Mutating a minibinder against a peptidoglycan recognition protein-like target

The target was peptidoglycan recognition protein-like isoform X1 from Macrosteles quadrilineatus, possibly a single domain of it.

Target sequence: MFKYEFVDKGHKRRMKPPKDTLPPNTIRRDKWDAVPPKVFNFGINHPVSNILVDNSGTEPCSTEAECTKIIKDLQTNHMTVHDMPDIKQNFLIGGDGNLYVARGWVSDAALTGEHKERLTDTLYFSYFGPKGRQPTDIELNTFNQVMDIGKNNEFIVENPKIHLEL

Starting minibinder: SLDDYDKSAEIDGKILTLIFVKGDVTIKYQLELADGPTTRASGTDEQGYPVDVEVTIDGDDLFAKVAYYDHETKEYLEDSLHFRRIN

Backbone model:
């Protein structure tokens, strides 16, 4: 292991604002009181060819308050019980129609069960709810919005393979 | 802004970790180094705002350009940072 100390700050400059990479109906990590990840890595190779979609395995939620409590509990469980660096999904979608930011666009997801390997070509989405629950039209609309934004920003290929495991 | 953070870096194998500490807050950016001297990675901060990192290693020196959203000023900034290996 090599260790580096800070020597000096060079030039600082203002940058052009990038395009908005999330829909307006987004609940960011500070709004659901996320703790920082143990490590934030740039593990995903954009644009991804694969989208994984499943259920969170929790109860469903239909308000921001309900969804916020569930995602906070999920993060805690994943980081403590499962010793993950962070909540395992990239994003979650609530019955309230909001997109919940988990690992975001760039940090590769950890899978449980059969797929414990890190996925560098996949973005992982869950709908809140138990296995077998089907998403509502509101949730599907949010999924389509984030897919369109992901394609427009080259995070997702134009025709990704969508792996539905509801 | 990153100005107020204590800054350091570590390389273990091909994994580079940039470490920023301010009080109780620790931010770590981890990326896999490319085969050449320069590695580029793009991502988001904890709030979902774009972050871009470019690292160049030249002998014992590590140069990082970090482009990020400053939540206080609401501006995108690029900081150029210089680190030196100590072991």
């Amino acid at each position: 292991m090599f260790k580096y100390e800070f020597v000096d700050k060079g030039h600082k400059r203002r940058m052009k604002p990038p395009k908005d990479t999330l829909p307006p109906n987004t609940i960011r990590r500070d709004k659901w009181d996320a703790v920082p990840p143990k490590v934030f890595n740039f593990g995903i190779n954009h644009p991804v060819s694969n989208i994984l979609v499943d259920n969170s395995g929790t109860e469903p939620c239909s308000t921001e308050a309900e969804c916020t409590k569930i995602i906070k509990d999920l993060q805690t469980n994943h980081m403590t019980v499962h010793d993950m660096p962070d909540i395992k999904q990239n994003f979650l979608i609530g019955g309230d129609g909001n997109l919940y930011v988990a690992r975001g666009w760039v940090s590769d997801a950890a899978l449980t069960g059969e797929h414990k390997e890190r996925l560098t070509d996949t973005l992982y989405f869950s709908y809140f709810g138990p296995k077998g629950r089907q998403p509502t039209d509101i949730e599907l609309n949010t999924f389509n919005q984030v897919m369109d934004i992901g394609k427009n920003n080259e995070f997702i290929v134009e025709n990704p393979k969508i792996h539905l495991e509801l | 802004s990153l100005d107020d953070y204590d800054k350091s870096a570590e390389i273990d194998g091909k994994i580079l970790t940039l470490i920023f500490v301010k009080g109780d807050v620790t931010i770590k950016y981890q990326l896999e180094l490319a085969d050449g001297p320069t590695t580029r990675a793009s991502g988001t901060d904890e709030q979902g705002y774009p972050v871009d990192v470019e690292v160049t290693i030249d002998g014992d020196d590590l140069f990082a350009k970090v482009a990020y959203y400053d939540h206080e000023t609401k501006e995108y900034l690029e900081d150029s940072l210089h680190f030196r290996r100590i072991n």

Nothing was measured in the laboratory; all structures and binding effects are computational predictions.

Design 1. The mutation Y76R replaced binder Tyr76, in strand 7, which paired its backbone with target Met15 and lay against Met15, Pro17 and Pro18. In the predictions, the variant looked like neither a better nor a worse binder, so the starting sequence remained the working design. Arginine lost Pro17 but kept the rest, suggesting that its long carbon chain could stand in for much of the ring.

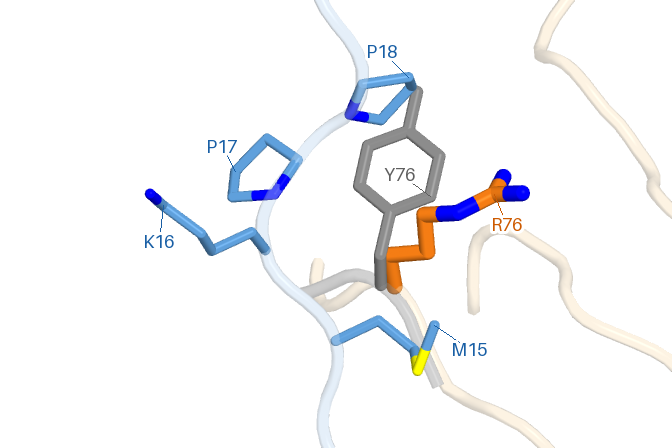
Y76R beside target Met15, Lys16, Pro17 and Pro18, with the old side chain gray, the new one orange and target residues blue, as in every close-up. Throughout, dashed lines are the polar contacts of just the one model drawn; the text goes by what most predictions agree on, which may be fewer bonds.

Design 2. E10Y changed a strand 1 glutamate that grazed the target's first three residues, and E46Q a loop glutamate resting on target Arg29, Pro36 and Pro37. The pair likely left complex formation unaffected and was not kept. Tyr10 reached target Met1, while Gln46 retained both prolines and hydrogen-bonded to Arg29 through its backbone. Small gains and losses elsewhere may have cancelled out.

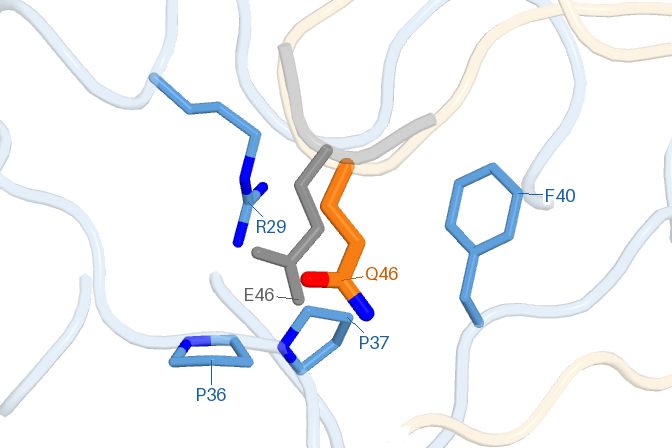
E46Q with target Arg29, Pro36, Pro37 and Phe40.

Design 3. Next came P50I, D60N and E78K. Binder Pro50 touched target Pro18, Asp60 brushed target Tyr4, and Glu78, in strand 7, contacted target Met15 and held Arg13 by backbone pairing and a salt bridge. Predicted affinity worsened, and the mutations were dropped. No reliable complex emerged. A lysine facing Arg13 would turn attraction into repulsion, although the other two mutations could also have contributed.

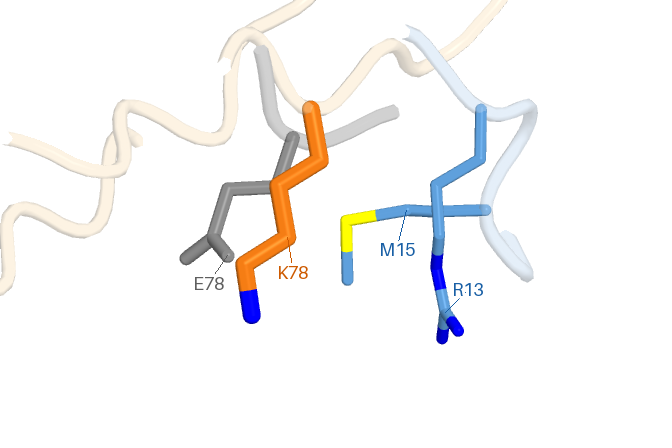
E78K with target Arg13 and Met15.

Design 4. F83V and R85Y both altered strand 7, where Phe83 covered target Tyr4, Glu5 and Phe6, and Arg85 lay along target Phe2 and Tyr4. Computed affinity after these mutations was reduced, and the working design stood. The binding arrangement was uncertain. Reshaping two neighboring side chains may have spoiled the fit against this aromatic patch.

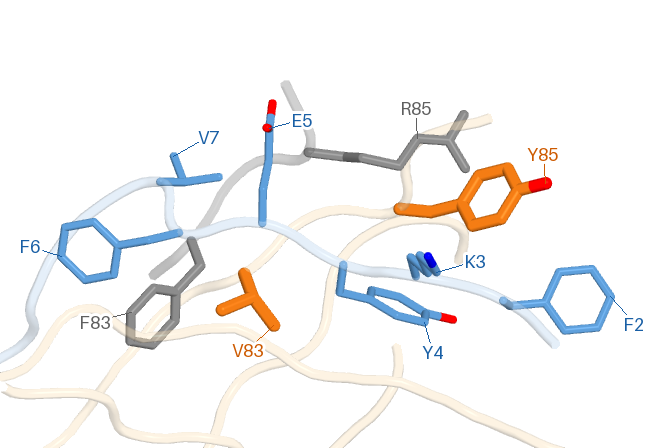
F83V and R85Y beside target residues Phe2 through Val7.

Design 5. This design combined K7W, A9G and E46K. In strand 1, Lys7 leaned on target Phe6, and Ala9 touched and backbone-paired with target Tyr4; Glu46 sat by target Arg29, Pro36 and Pro37. The predicted effect was to reduce binding, so none was retained. The complex could not be modelled with confidence. Glycine can loosen a strand, tryptophan needs room, and lysine might repel Arg29, but these possibilities were not separated.

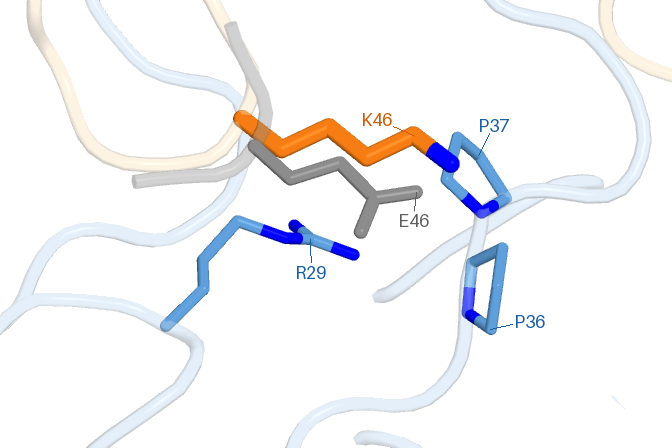
E46K with target Arg29, Pro36 and Pro37.

Design 6. Consider Q47N together with F83V. Loop residue Gln47 hydrogen-bonded to target Arg28 and Asp30, and Phe83 covered target Tyr4 to Phe6. Modelled affinity was neither raised nor lowered, and the working design stayed. Asn47 kept the Asp30 bond and touched target Arg29, while Val83 reached the same three residues as phenylalanine, though binder Leu81 lost target Phe6 and Asp79 lost its salt bridge to target Lys12. Valine was thus tolerated here, which casts suspicion on R85Y, or its combination with F83V, in design 4.

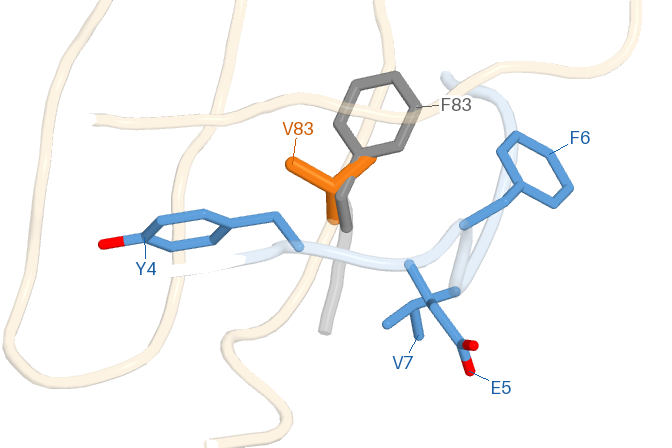
F83V with target Tyr4, Glu5, Phe6 and Val7.

Design 7. Q30D changed a strand 3 glutamine that touched target Val39 and Asn41 and formed backbone bonds with Phe40 and Phe42. The variant looked like a better binder in the predictions and became the working design. Yet Asp30 only skimmed target Asn41 and Phe42. Binder Tyr68 gained a hydrogen bond to target Lys12, but the contacts do not readily explain the improvement.

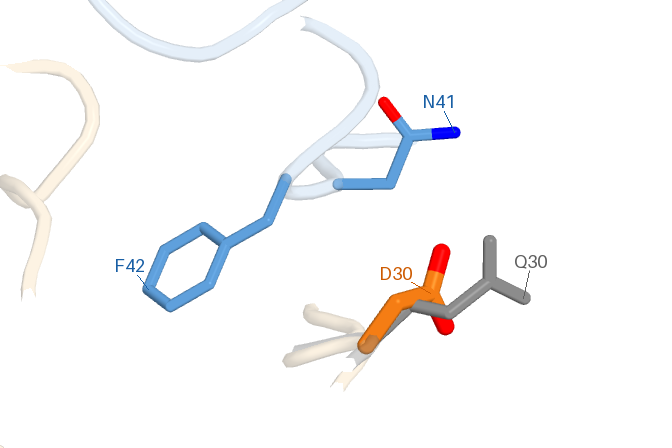
Q30D with target Asn41 and Phe42, the old binder superimposed on the new pose.

Design 8. D52E altered a strand 5 residue with no lasting target contact, and E75D a strand 7 glutamate that by now only brushed target Arg14. The pair likely favored complex formation, and both were carried forward. Glu52 stayed clear of the target, Asp75 formed a salt bridge with Arg14, and binder Thr26 gained a backbone bond to target Lys38. The shorter acid may have placed its charge better, though it was never tried alone.

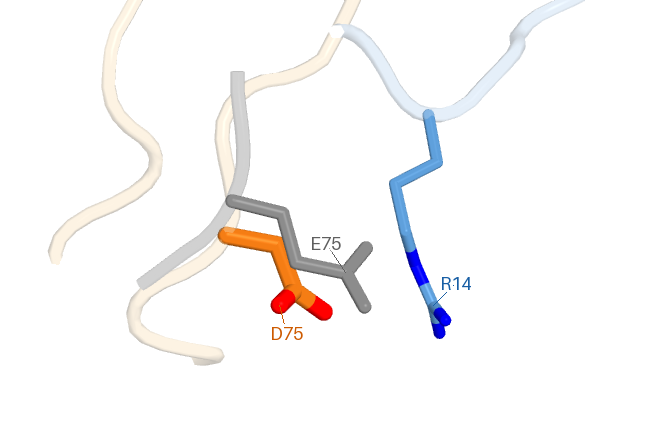
E75D with target Arg14.

Design 9. A9L, E78Q and F83L followed. Binder Ala9 paired with target Tyr4, Glu78 formed the salt bridge to target Arg13, and Phe83 covered target Tyr4 to Phe6. Predicted affinity worsened sharply, and all three were discarded. No dependable binding mode was found. Since position 83 had accepted valine, crowding by Leu9 or loss of the Glu78 charge seemed likelier causes, though neither was isolated.

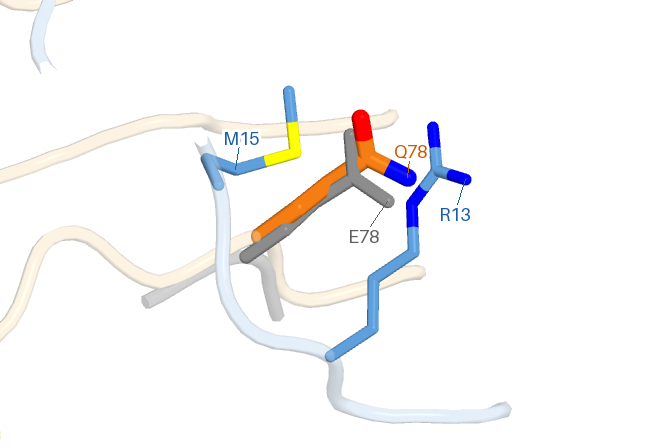
E78Q with target Arg13 and Met15.

Design 10. The mutations were I27T, E46K and G48N. Binder Ile27 grazed target Phe40, Glu46 rested on target Arg29, Pro37 and Phe40, and Gly48 lay lightly against target Thr21, Leu22 and Arg28. Expected affinity afterward was greatly reduced, leaving the working design unchanged. The model could not place the binder reliably. Both designs containing E46K fared poorly, consistent with repulsion from Arg29, but replacing Gly48 or Ile27 might also have strained the binder's fold.

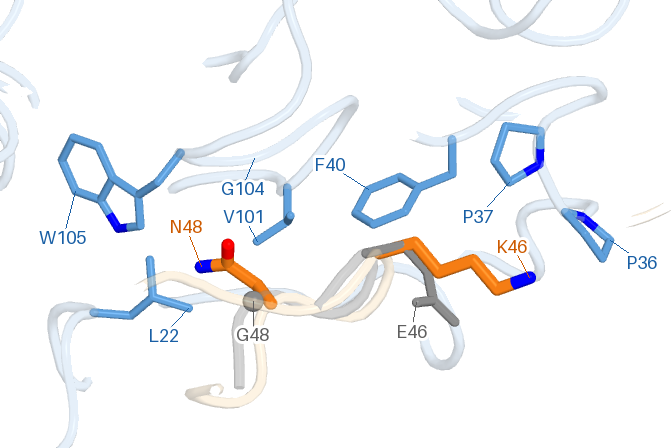
E46K and G48N with target Leu22, Pro36, Pro37, Phe40, Val101, Gly104 and Trp105.

Design 11. D79E lengthened a strand 7 aspartate that lay against target Lys12 and formed a salt bridge with it. What this did to predicted binding was reduce it, and it was set aside. Glu79 preserved both contacts, but two hydrogen bonds vanished: binder Tyr68 to target Lys12, and binder Ser80 to the backbone of target His11. The extra methylene may have disturbed the local geometry in this setting.

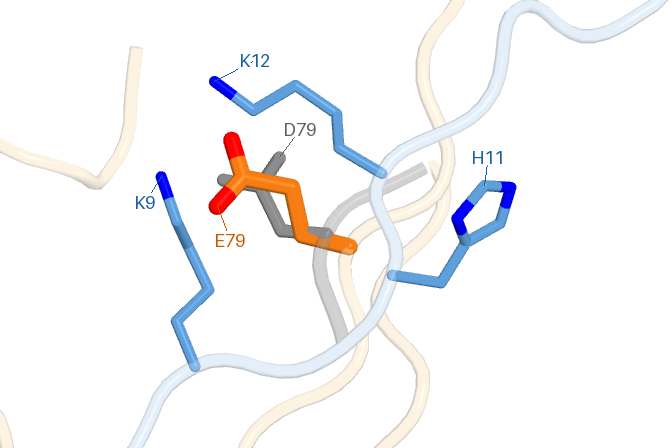
D79E with target Lys9, His11 and Lys12.

Design 12. Consider D79E again, at the salt bridge to target Lys12, now with R40P at a strand 4 position lacking steady target contact. Computed affinity was lowered, and neither was kept. Pro40 stayed off the target, and the same two hydrogen bonds disappeared. D79E alone could therefore account for the result, even though proline usually suits strands poorly.

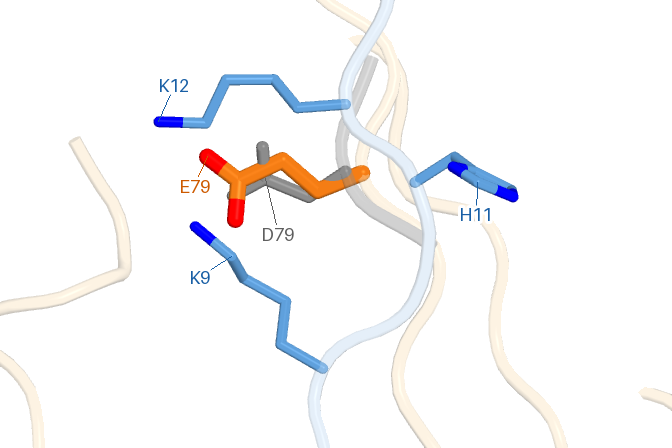
D79E, made alongside R40P, with target Lys9, His11 and Lys12.

Design 13. This design joined D3A, I11M and L62F. Loop residue Asp3 formed salt bridges with target Lys9 and Lys12. Ile11, in strand 1, backbone-paired with target Phe2 and, like Leu62 in strand 6, pressed against target Tyr4. The variant looked like a far worse binder in the predictions and was dropped. Its placement was unresolved. Alanine could form neither salt bridge, and the other mutations may have upset the fit around Tyr4.

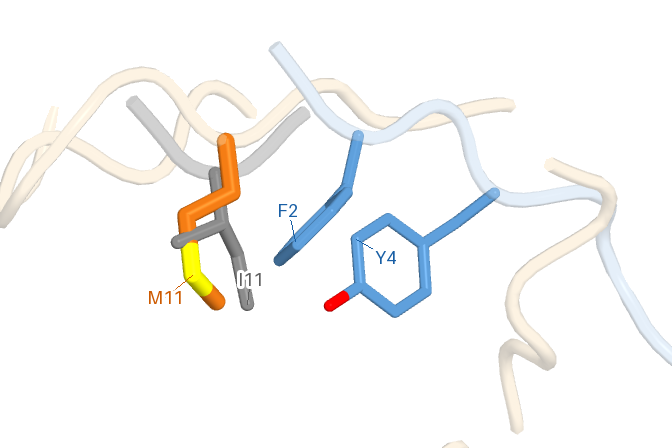
I11M with target Phe2 and Tyr4.

Design 14. A41Y, T73D and D79E were made together. Neither Ala41 in strand 4 nor loop residue Thr73 had a steady target contact, while Asp79 was bridged to target Lys12. The combination was predicted to favor complex formation strongly and became the working design. The binder shifted position, and Asp73 formed a salt bridge with target Arg14. Binder Ser1, Ala67 and Lys74 gained contacts with target Lys12, Phe42 and Lys16, respectively, while binder Thr26 lost its backbone bonds to target Lys38 and Phe40. Tyr41 made no steady contact, and Glu79 touched Lys12 without a salt bridge. Given the earlier D79E results, the gain plausibly came from the new Arg14 bridge and the shift, but no single mutation could be credited.

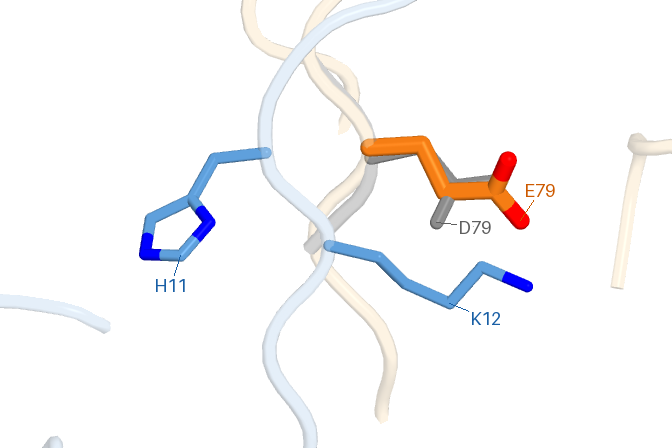
D79E with target His11 and Lys12, the old binder superimposed on the new pose.

Design 15. A67V enlarged a strand 6 alanine touching target Phe42. D75F replaced the aspartate that bridged to target Arg14, lay against Lys16 and hydrogen-bonded to the backbone of Met15 and Lys16. Predicted affinity worsened greatly, and the working design stood. No trustworthy complex was obtained. A phenylalanine side chain could supply none of those polar bonds, and valine may have crowded Phe42.

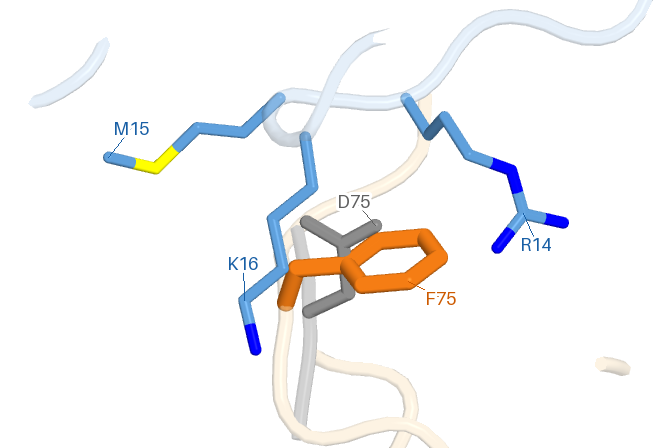
D75F with target Arg14, Met15 and Lys16, the variant superimposed on the earlier design's pose.

The best overall was design 14, carrying Q30D, A41Y, D52E, T73D, E75D and D79E. It had a confidently modelled interface and was predicted to bind far better than the starting minibinder.

Final sequence: SLDDYDKSAEIDGKILTLIFVKGDVTIKYDLELADGPTTRYSGTDEQGYPVEVEVTIDGDDLFAKVAYYDHEDKDYLEESLHFRRIN

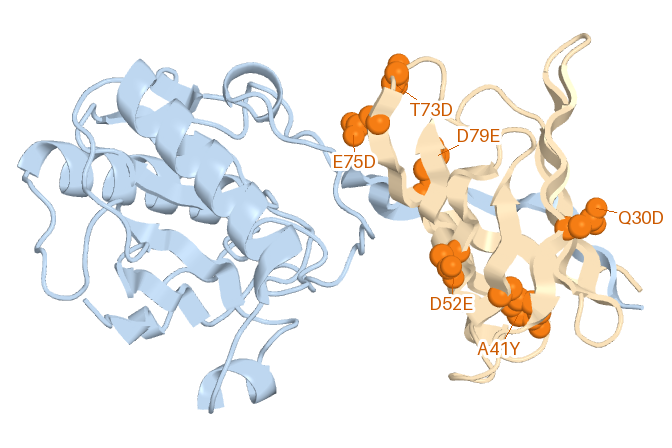
The final complex, with the target pale blue, the binder pale orange and side chains that differ from the start as orange spheres.

The predictions favor a binder that pairs its strands with the target's N-terminal segment, from Phe2 to Met15, chiefly through strand 7 with help from strand 1. The target's aromatic Phe2, Tyr4 and Phe6 were covered by hydrophobic or long side chains at binder positions 7, 11, 62, 81, 83 and 85, with valine tolerated at 83 in one design. Binder Ala67 and Tyr76 lay against target Phe42.

The basic stretch of the target appears to want acids: binder Asp3 for Lys9 and Lys12, Glu78 for Arg13, and Asp73 and Asp75 for Arg14. The predictions argue against removing or reversing the charges at 3, 75 and 78, placing lysine at 46, or replacing the small alanines at 9 and 67, although all these warnings come from combined mutations. Even a conservative change needs care, since glutamate at binder position 79 lowered predicted affinity on its own and appeared in an improved design only when the binder shifted.